# Minibinder variants against a VapC family toxin

The target is a type II toxin-antitoxin system VapC family toxin from a Spirochaetaceae bacterium.

Target sequence: MVGRRPRLPDAPELRVGRGAVSLLLDTHAALWLVQGDSRLGNAARTRIERAPRSELFISDLLMLELAMLIKKGRVTVKAEPTAFLDRLARCFQVVPLDSTIAVRAMDLPLPDGDPFDRVFVATALGLDAELVTRDGAIRDSGLVTVVW

Starting minibinder: MSEADKILEEALEDAREALKEGLDLELAIKFGNFLATKMFNNNVSDPDDKEGLKELKKKFKEELKEIAKELEQ

Computed backbone of the complex, before any changes:
Amino acid sequence: MVGRRPRLPDAPELRVGRGAVSLLLDTHAALWLVQGDSRLGNAARTRIERAPRSELFISDLLMLELAMLIKKGRVTVKAEPTAFLDRLARCFQVVPLDSTIAVRAMDLPLPDGDPFDRVFVATALGLDAELVTRDGAIRDSGLVTVVW
Amino acid sequence: MSEADKILEEALEDAREALKEGLDLELAIKFGNFLATKMFNNNVSDPDDKEGLKELKKKFKEELKEIAKELEQ
């Protein structure tokens, strides 16, 4: 990082608190975003388009869920799946599953029991991020702020 | 070279690699638009400059189509 100096070491609110709330995307939100699909909610699209890439997150489990959906024929992408997933991952900050997230995910009072949803909510909580999802049960749970 | 020109050049180089990796043109355009938007918002002083972003995306799409024609040869 050539020539970079800390400019405001004692005034973090000038930069940190300004207009950046981190977003974590669920699997369909990320897919619909990169495909330009109108099923992505309008508020979510606006928030995502304005956010810097440093504030856009996905769980690494999102790539597993999307690969599963492609293999089962539930989702079609016009690319070799590995190339598609590599390109998708470059659009975001990828958060690896770790022991803290895994335990938190299983402790969530979220009655559906879907492991992917649990990990996405737990990951968003760890980042203090809002979750981009159309899932009404997650929204109604109140566990995390939802954007759509 | 302007910031917009640097963004265009980087987006086109990335999209050229996407085409070589087997993404079709429409998908390469969509990924490139996303990345160009993020680079534009990160590197220009007015991220609300919607006309500048629109013009960048238009040039990106036009030039990528020419690159795709050349790669088919």
């Amino acid at each position: 990082m050539v020539g970079r100096r800390p400019r405001l070491p004692d005034a973090p609110e000038l930069r940190v608190g300004r207009g950046a709330v981190s977003l974590l995307l669920d699997t369909h939100a990320a897919l619909w975003l990169v495909q330009g699909d109108s099923r992505l909610g309008n508020a979510a699209r606006t928030r995502i388009e304005r956010a810097p890439r440093s504030e856009l997150f996905i769980s690494d489990l999102l790539m597993l869920e999307l690969a599963m959906l492609i293999k089962k024929g539930r989702v079609t992408v016009k690319a070799e799946p590995t190339a598609f997933l590599d390109r998708l991952a470059r659009c975001f900050q990828v958060v690896p599953l770790d022991s803290t997230i895994a335990v938190r995910a299983m402790d969530l009072p979220l009655p559906d029991g879907d492991p992917f949803d649990r990990v996405f909510v737990a990951t968003a909580l760890g980042l203090d991020a809002e979750l981009v999802t159309r899932d009404g049960a997650i929204r109604d749970s109140g566990l995390v702020t939802v954007v759509w | 070279m302007s910031e917009a020109d640097k963004i265009l050049e980087e987006a086109l180089e990335d999209a050229r690699e996407a085409l070589k990796e087997g993404l079709d043109l429409e998908l390469a355009i969509k990924f490139g638009n996303f990345l160009a938007t993020k680079m534009f918002n990160n590197n220009v002083s007015d991220p609300d400059d919607k006309e500048g972003l629109k013009e960048l995306k238009k040039k990106f799409k036009e030039e990528l189509k020419e690159i795709a024609k050349e790669l088919e040869q």

Every structure and binding outcome here is a computational prediction, and none comes from an experiment.

## The aromatic face and the adjoining loop

The first variant pairs K30L and F34G in the binder's second helix. Lys30 rests against the target's Gln35, and Phe34 against its Leu33, Leu56 and Cys91. The pair is predicted to bind far more weakly than the starting design, and no reliable pose emerges. Glycine removes a hydrophobic ring and tends to loosen helices, a plausible cause, though the leucine may share responsibility.

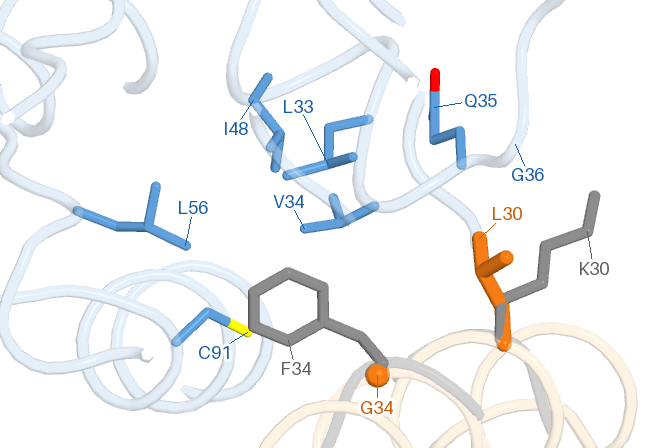
F34G and K30L, overlaid on the earlier pose near target Leu33, Gln35, Leu56 and Cys91, with old side chains gray, new ones orange and target residues blue. Here and below, any dashes link polar atoms that lie close in one sampled model; the discussion ignores those that don't recur across predictions.

F31L shrinks the binder ring that sits among the target's Val34, Phe84, Arg87, Leu88 and Cys91. Predicted binding is much weaker, with no dependable placement. Leucine is hydrophobic too, so this site probably needs the size and flat shape of phenylalanine.

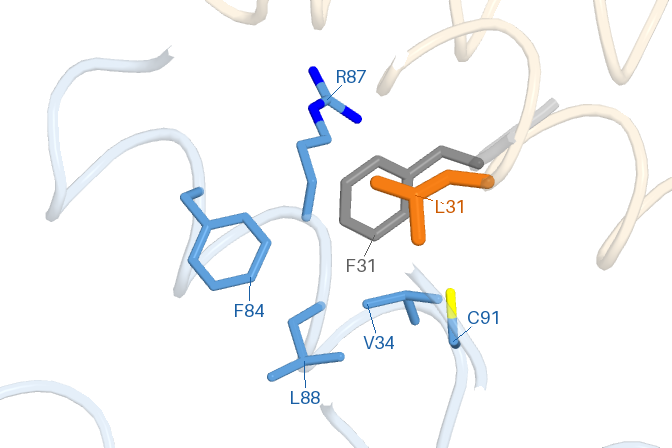
F31L among target Val34, Phe84, Arg87, Leu88 and Cys91.

In the loop before that helix, L23D replaces a leucine lying against the target's Ala79 and Arg87. This variant is predicted to bind far more weakly, and its position is uncertain. Although aspartate could pair with arginine, this spot seems to need nonpolar packing, and partly burying a charge is costly.

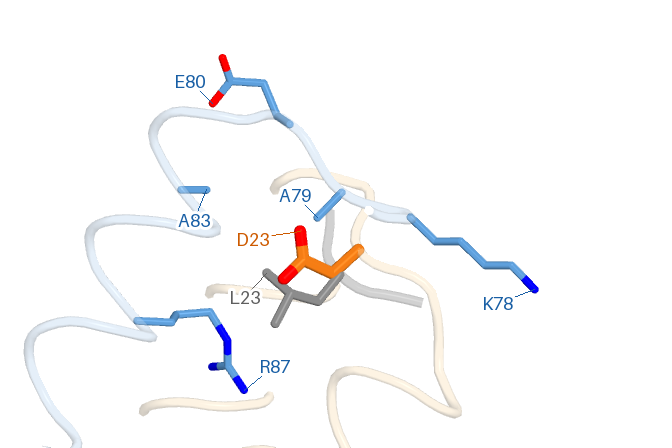
L23D near target Ala79, Ala83 and Arg87.

F34W enlarges the binder ring touching the target's Leu33, Leu56 and Cys91. The model expects much weaker binding and cannot settle on a pose. The likely explanation is that tryptophan is too bulky for the space.

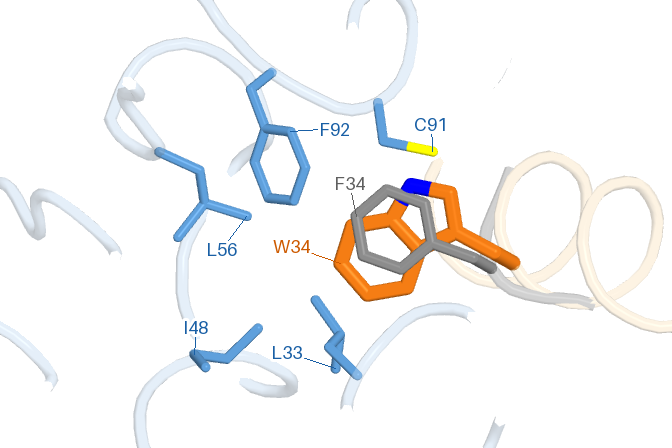
F34W beside target Leu33, Leu56, Cys91 and Phe92.

K30Q puts a neutral amide in place of the binder lysine that meets the target's Gln35. It is predicted to bind far more tightly and becomes the incumbent, the design to beat. Gln30 lies along the target's Val34, Gln35 and Gly36. The binder's Leu27 also reaches target Gln35 and Lys78, while its Lys38 loses touch with target Arg53. Shedding a positive charge while staying polar may let the helix sit closer to this arginine-rich target.

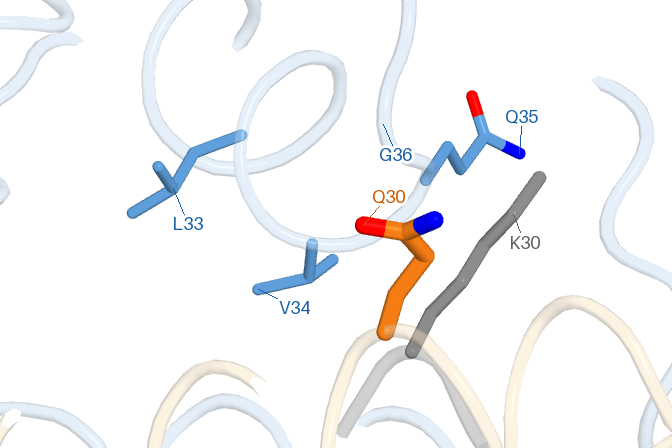
K30Q alongside target Val34, Gln35 and Gly36.

## Contacts along both helices

A18L, F34W and K38S come together. The binder's Ala18 touches target Arg87, its Phe34 meets target Leu33, Leu56 and Cys91, and its Lys38 hydrogen-bonds to the target backbone at Ile48, Glu49 and Ala51. Binding is predicted to be far weaker than the incumbent's, without a credible pose. F34W was damaging alone and could account for this, so little is learned about the other replacements.

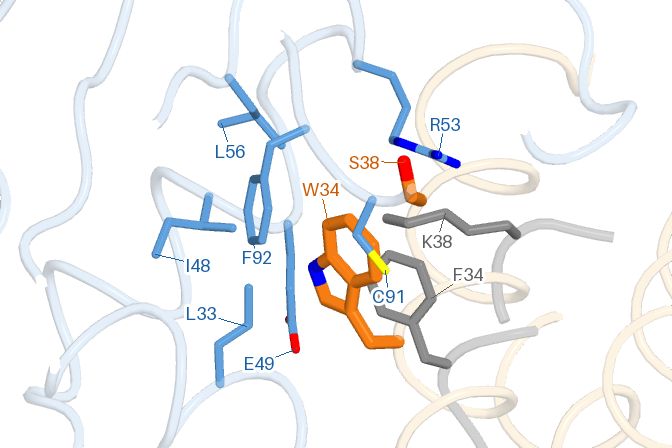
F34W and K38S near target Leu33, Ile48, Glu49 and Cys91.

The next variant combines A18G, at the binder alanine against target Arg87, with F31R, at the ring surrounded by target Val34, Phe84, Arg87, Leu88 and Cys91. It is predicted to bind much more weakly and finds no clear position. A positive charge in a largely hydrophobic site beside an arginine is the main suspect, although glycine may also destabilize the first helix.

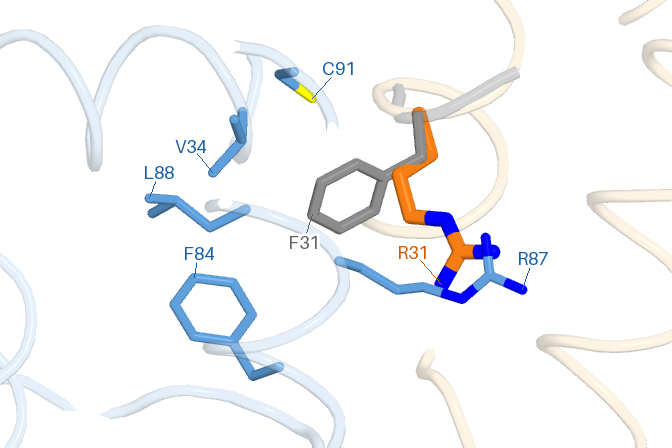
F31R, overlaid on the earlier pose among target Val34, Phe84, Arg87, Leu88 and Cys91.

E17M and A18L alter neighbors in the binder's first helix, where Glu17 grazes the target's Arg87 and Ala18 rests on it. Far weaker binding is predicted, and the complex is poorly defined. Leucine might crowd the arginine, or methionine might remove a useful attraction to it; the variant cannot separate these.

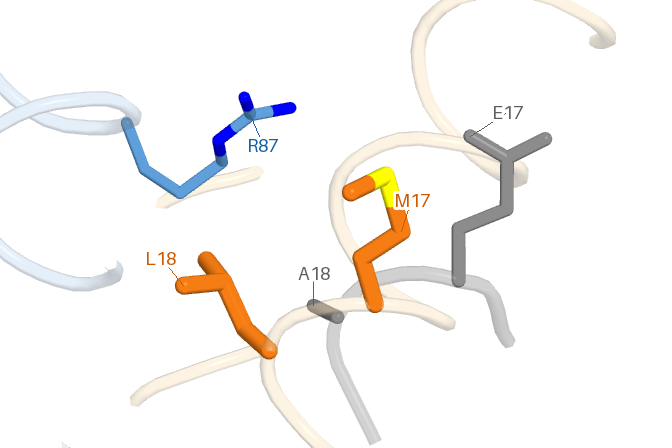
A18L and E17M beside target Arg87.

K38R and M39L act on the second helix. The binder's Lys38 hydrogen-bonds to the backbone of target Ile48, Glu49 and Ala51, while its Met39 makes no lasting contact. This pair is predicted to bind more tightly and takes over as the incumbent. Arg38 gives up those bonds to lie against target Ala51 and Arg53, and Leu39 stays off the target.

Elsewhere, the binder's Glu21 gains a salt bridge to target Arg90, and its Phe34 shifts from target Leu56 toward Ile48 and Glu49. Binder Leu27 loses target Lys78, and binder Gln30 loses target Val34. A slight reseating of the binder may explain the gain, but neither replacement can be credited alone.

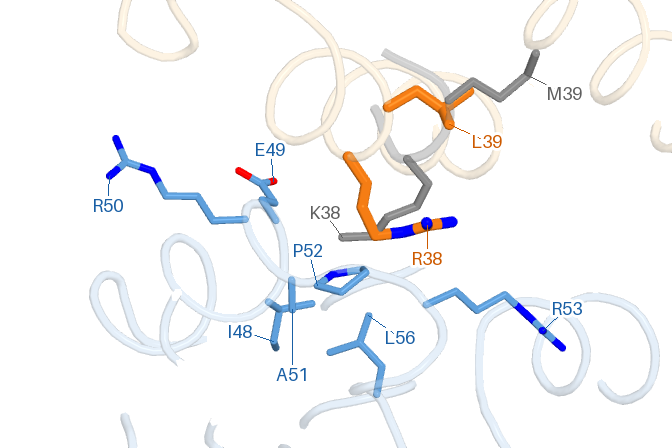
K38R and M39L near target Ile48, Glu49, Ala51 and Arg53.

## The polar rim

E21Q changes the binder glutamate that pairs with target Arg87 and Arg90, and Q30I changes the glutamine against target Gln35 and Gly36. The prediction is much weaker binding, with no trustworthy pose. Glutamine cannot form salt bridges, and branched, nonpolar isoleucine may suit a polar edge poorly, so either could be responsible.

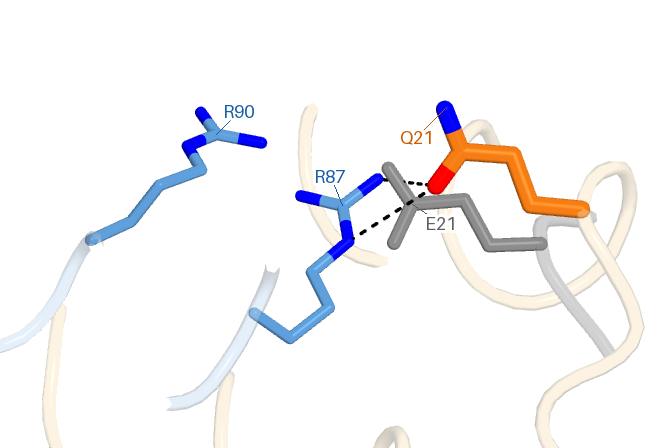
E21Q beside target Arg87 and Arg90.

A15G alters a binder alanine with no stable target contact, while R38Q replaces the arginine against target Ala51 and Arg53. The variant is predicted to bind about as tightly as the incumbent, which stays. Gly15 remains off the target, and Gln38 restores hydrogen bonds to the target backbone at Ile48, Glu49 and Ala51. These bonds may simply compensate for arginine's packing, suggesting that position 38 has more than one workable arrangement.

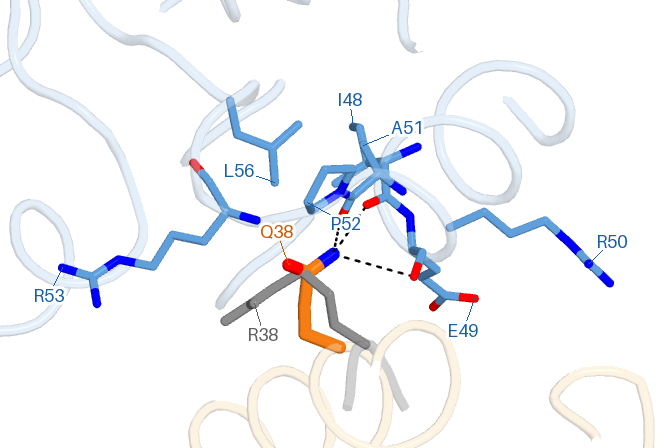
R38Q near target Ile48, Glu49, Ala51 and Arg53.

R38Q appears again, now with K6E and K54E. The binder's Arg38 touches target Ala51 and Arg53, whereas its Lys6 and Lys54, in the first and third helices, have no steady partner on the target. This combination is predicted to bind more weakly. Gln38 bonds to the target backbone at Ile48 and Ala51 but not Glu49, and neither glutamate engages the target. The contacts explain little. Since R38Q was tolerated before, the charge reversals may be responsible, perhaps by disturbing the binder's fold.

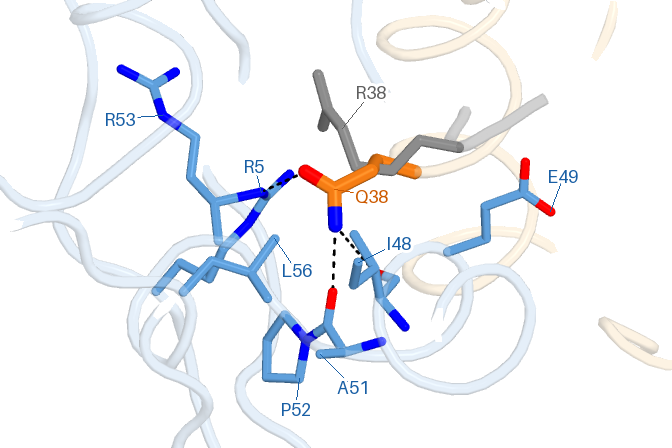
R38Q near target Ile48, Ala51 and Arg53.

## The central patch and its borders

E21I, F31Y and F34Y make up the next variant. The binder's Glu21 pairs with target Arg87 and Arg90, its Phe31 sits in the site around target Phe84 and Leu88, and its Phe34 meets target Leu33, Ile48, Glu49 and Cys91. Predicted binding becomes far weaker, and no convincing pose remains. Isoleucine forfeits the salt bridges, and each tyrosine brings a hydroxyl to mostly nonpolar surroundings; any of these could contribute.

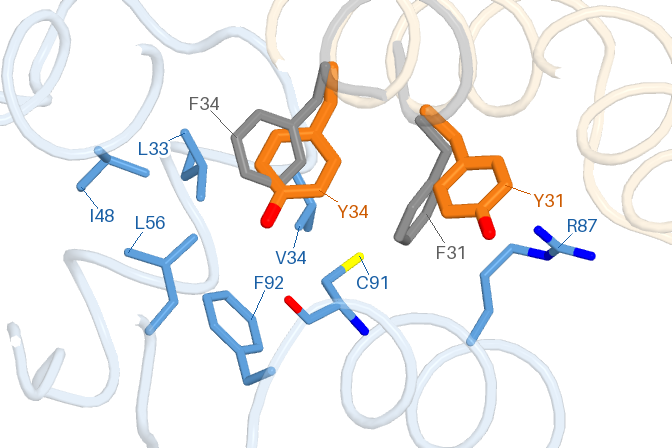
F34Y and F31Y, overlaid on the earlier pose near target Leu33, Val34, Arg87 and Cys91.

D24Y, Q30L and N42E are spread along the interface. The binder's Asp24 lies against target Lys78, with a hydrogen bond between their backbones. Its Gln30 meets target Gln35 and Gly36, and its Asn42 only brushes the target from Glu49 to Pro52. The variant is predicted to bind much more weakly, with no secure placement. Every variant with a hydrophobic residue at position 30 has fared badly so far, but always alongside other changes. Here, losing an acid near target Lys78 or adding one near target Glu49 could also matter.

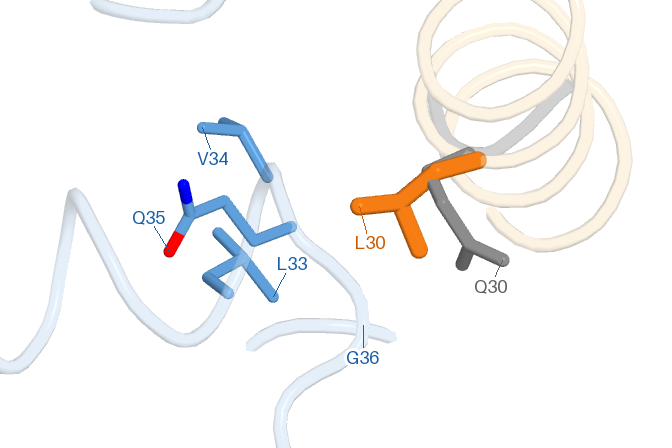
Q30L, overlaid on the earlier pose beside target Val34, Gln35 and Gly36.

D14E lengthens the binder acid that forms a salt bridge with target Arg87. Predicted binding is essentially unchanged, and the incumbent is kept. Glu14 preserves the bridge. Binder Leu23, Leu27 and Asn41 pick up packing against target Ala83, Lys78 and Glu49, respectively, while binder Ala18 leaves target Arg87. The flexible arginine apparently accommodates either length of acid.

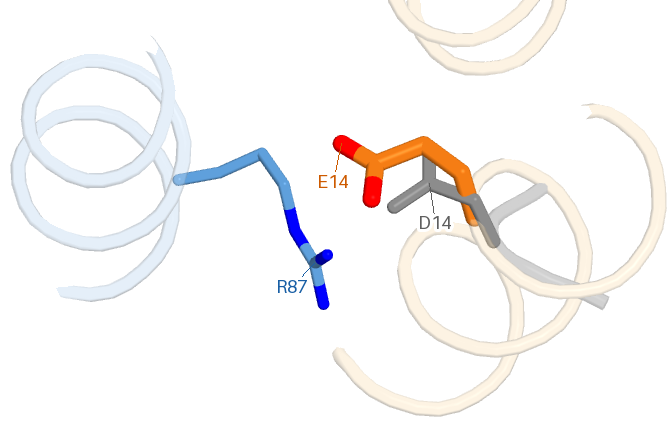
D14E beside target Arg87.

D14L replaces that same binder aspartate paired with target Arg87, and N42H replaces the asparagine skimming target Glu49 through Pro52. Together they are predicted to bind far more weakly, leaving the pose unresolved. The lost salt bridge is a reasonable explanation, given that glutamate was tolerated, but the histidine is not tested alone.

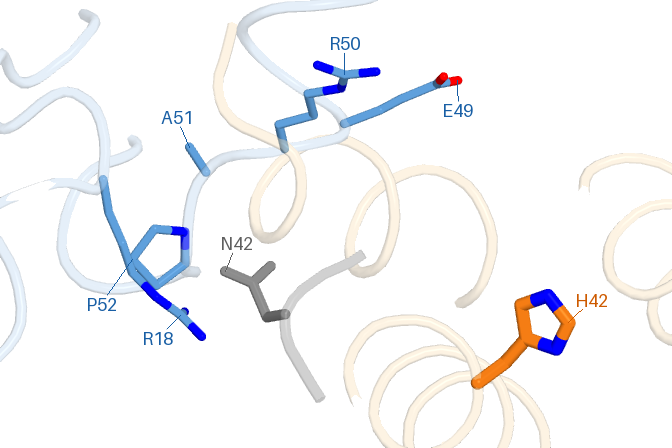
N42H near target Glu49, Arg50, Ala51 and Pro52.

A18Y and F34M change the binder alanine against target Arg87 and the ring against target Leu33, Ile48, Glu49 and Cys91. Much weaker binding is expected, and the binder cannot be placed with confidence. Tyrosine may overfill the space beside the arginine, while flexible methionine may be a poor substitute for a rigid ring.

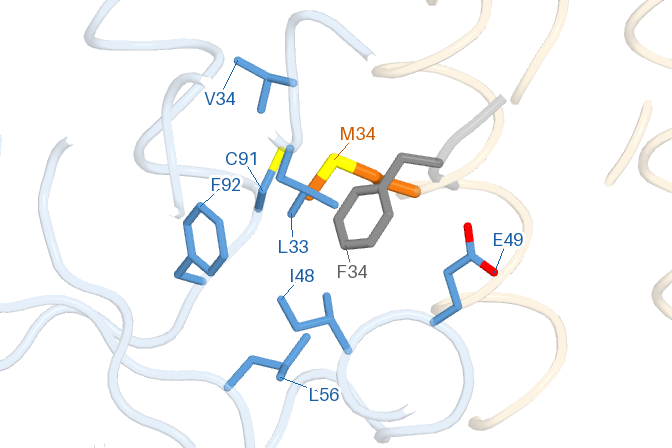
F34M near target Leu33, Ile48, Glu49 and Cys91.

## The loop and the helix ends

The next variant carries D24N, L27R and R38K. The binder's Asp24 contacts target Lys78, its Leu27 rests on target Phe84, and its Arg38 meets target Ala51 and Arg53. It is predicted to bind far more weakly and yields no reliable complex. Earlier designs held a pose with Lys38, so suspicion falls mainly on the other replacements. Arg27 puts a charge against a hydrophobic ring, and Asn24 removes an acid beside a lysine.

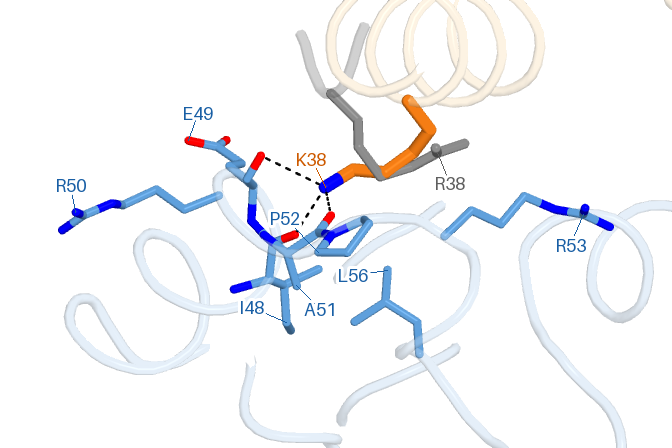
R38K near target Ile48, Glu49, Ala51 and Arg53.

D14E returns with K20E and N41Y. The binder's Asp14 pairs with target Arg87, and its Lys20 has no persistent contact. Its Asn41 hydrogen-bonds to the backbone of target Glu49 and touches target Arg50. This variant is predicted to bind more tightly and becomes the incumbent. Glu14 keeps the salt bridge, Glu20 stays off the target, and Tyr41 lies against target Arg50 without the backbone bond.

As with D14E alone, binder Leu23 and Leu27 gain target Ala83 and Lys78, and binder Ala18 leaves target Arg87. Binder Arg38 moves from target Ala51 to Glu49, which binder Phe34 releases. Because D14E alone made little difference, the gain probably involves tyrosine packing on arginine, a more favorable charge at position 20, or both.

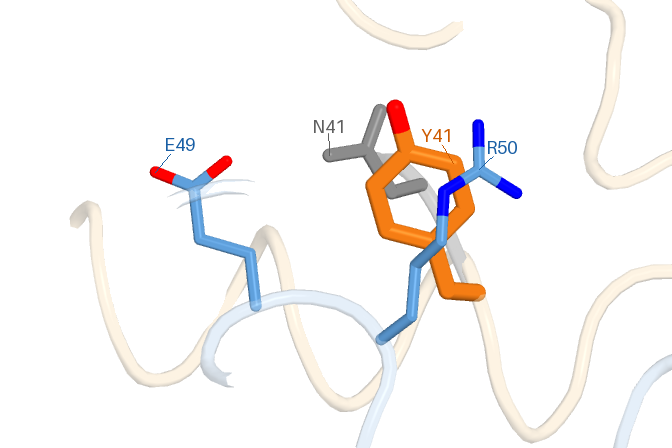
N41Y beside target Glu49 and Arg50.

## What the target favors

That last incumbent is the best design overall. It carries D14E, K20E, K30Q, K38R, M39L and N41Y, has a confidently modelled interface, and is predicted to bind far more tightly than the starting design.

Final sequence: MSEADKILEEALEEAREALEEGLDLELAIQFGNFLATRLFYNNVSDPDDKEGLKELKKKFKEELKEIAKELEQ

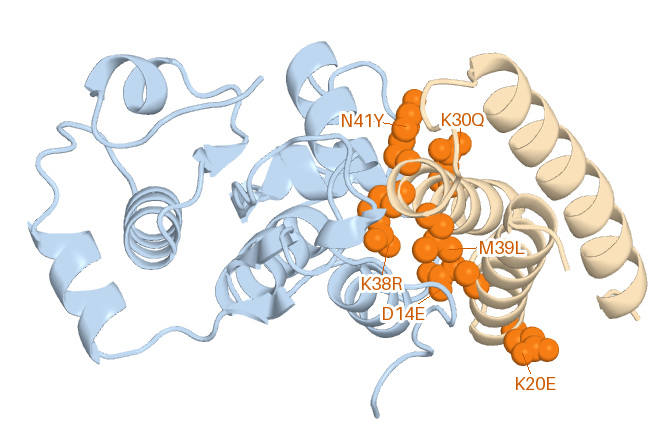
The whole final complex, with the target pale blue, the binder pale orange and side chains that differ from the start as orange spheres.

The predictions favor a closely fitted hydrophobic center. Binder Phe31 fills the site around target Val34, Phe84 and Leu88, and binder Phe34 covers target Leu33, Ile48 and Cys91. Binder Leu23 and Leu27 extend this packing toward target Ala79, Ala83 and Phe84. Single replacements argue against leucine at 31, tryptophan at 34 and aspartate at 23.

Around that center, the predictions favor acids at binder positions 14, 17 and 21, facing target Arg87 and Arg90, with Asp24 beside target Lys78. Alanine is the safest choice at binder position 18. The evidence for keeping these comes largely from combined replacements.

Neutral, polar glutamine at binder position 30, against target Gln35 and Gly36, gives the clearest predicted gain. Near target Glu49 to Arg53 there is more latitude: binder position 38 accommodates arginine, lysine or glutamine, and the best design has Tyr41 and Asn42 there, the latter bonded to the backbone of target Arg50. On these predictions, the changes to avoid are resizing the central rings, putting charge into the hydrophobic patch and removing the acids that face the target's arginines.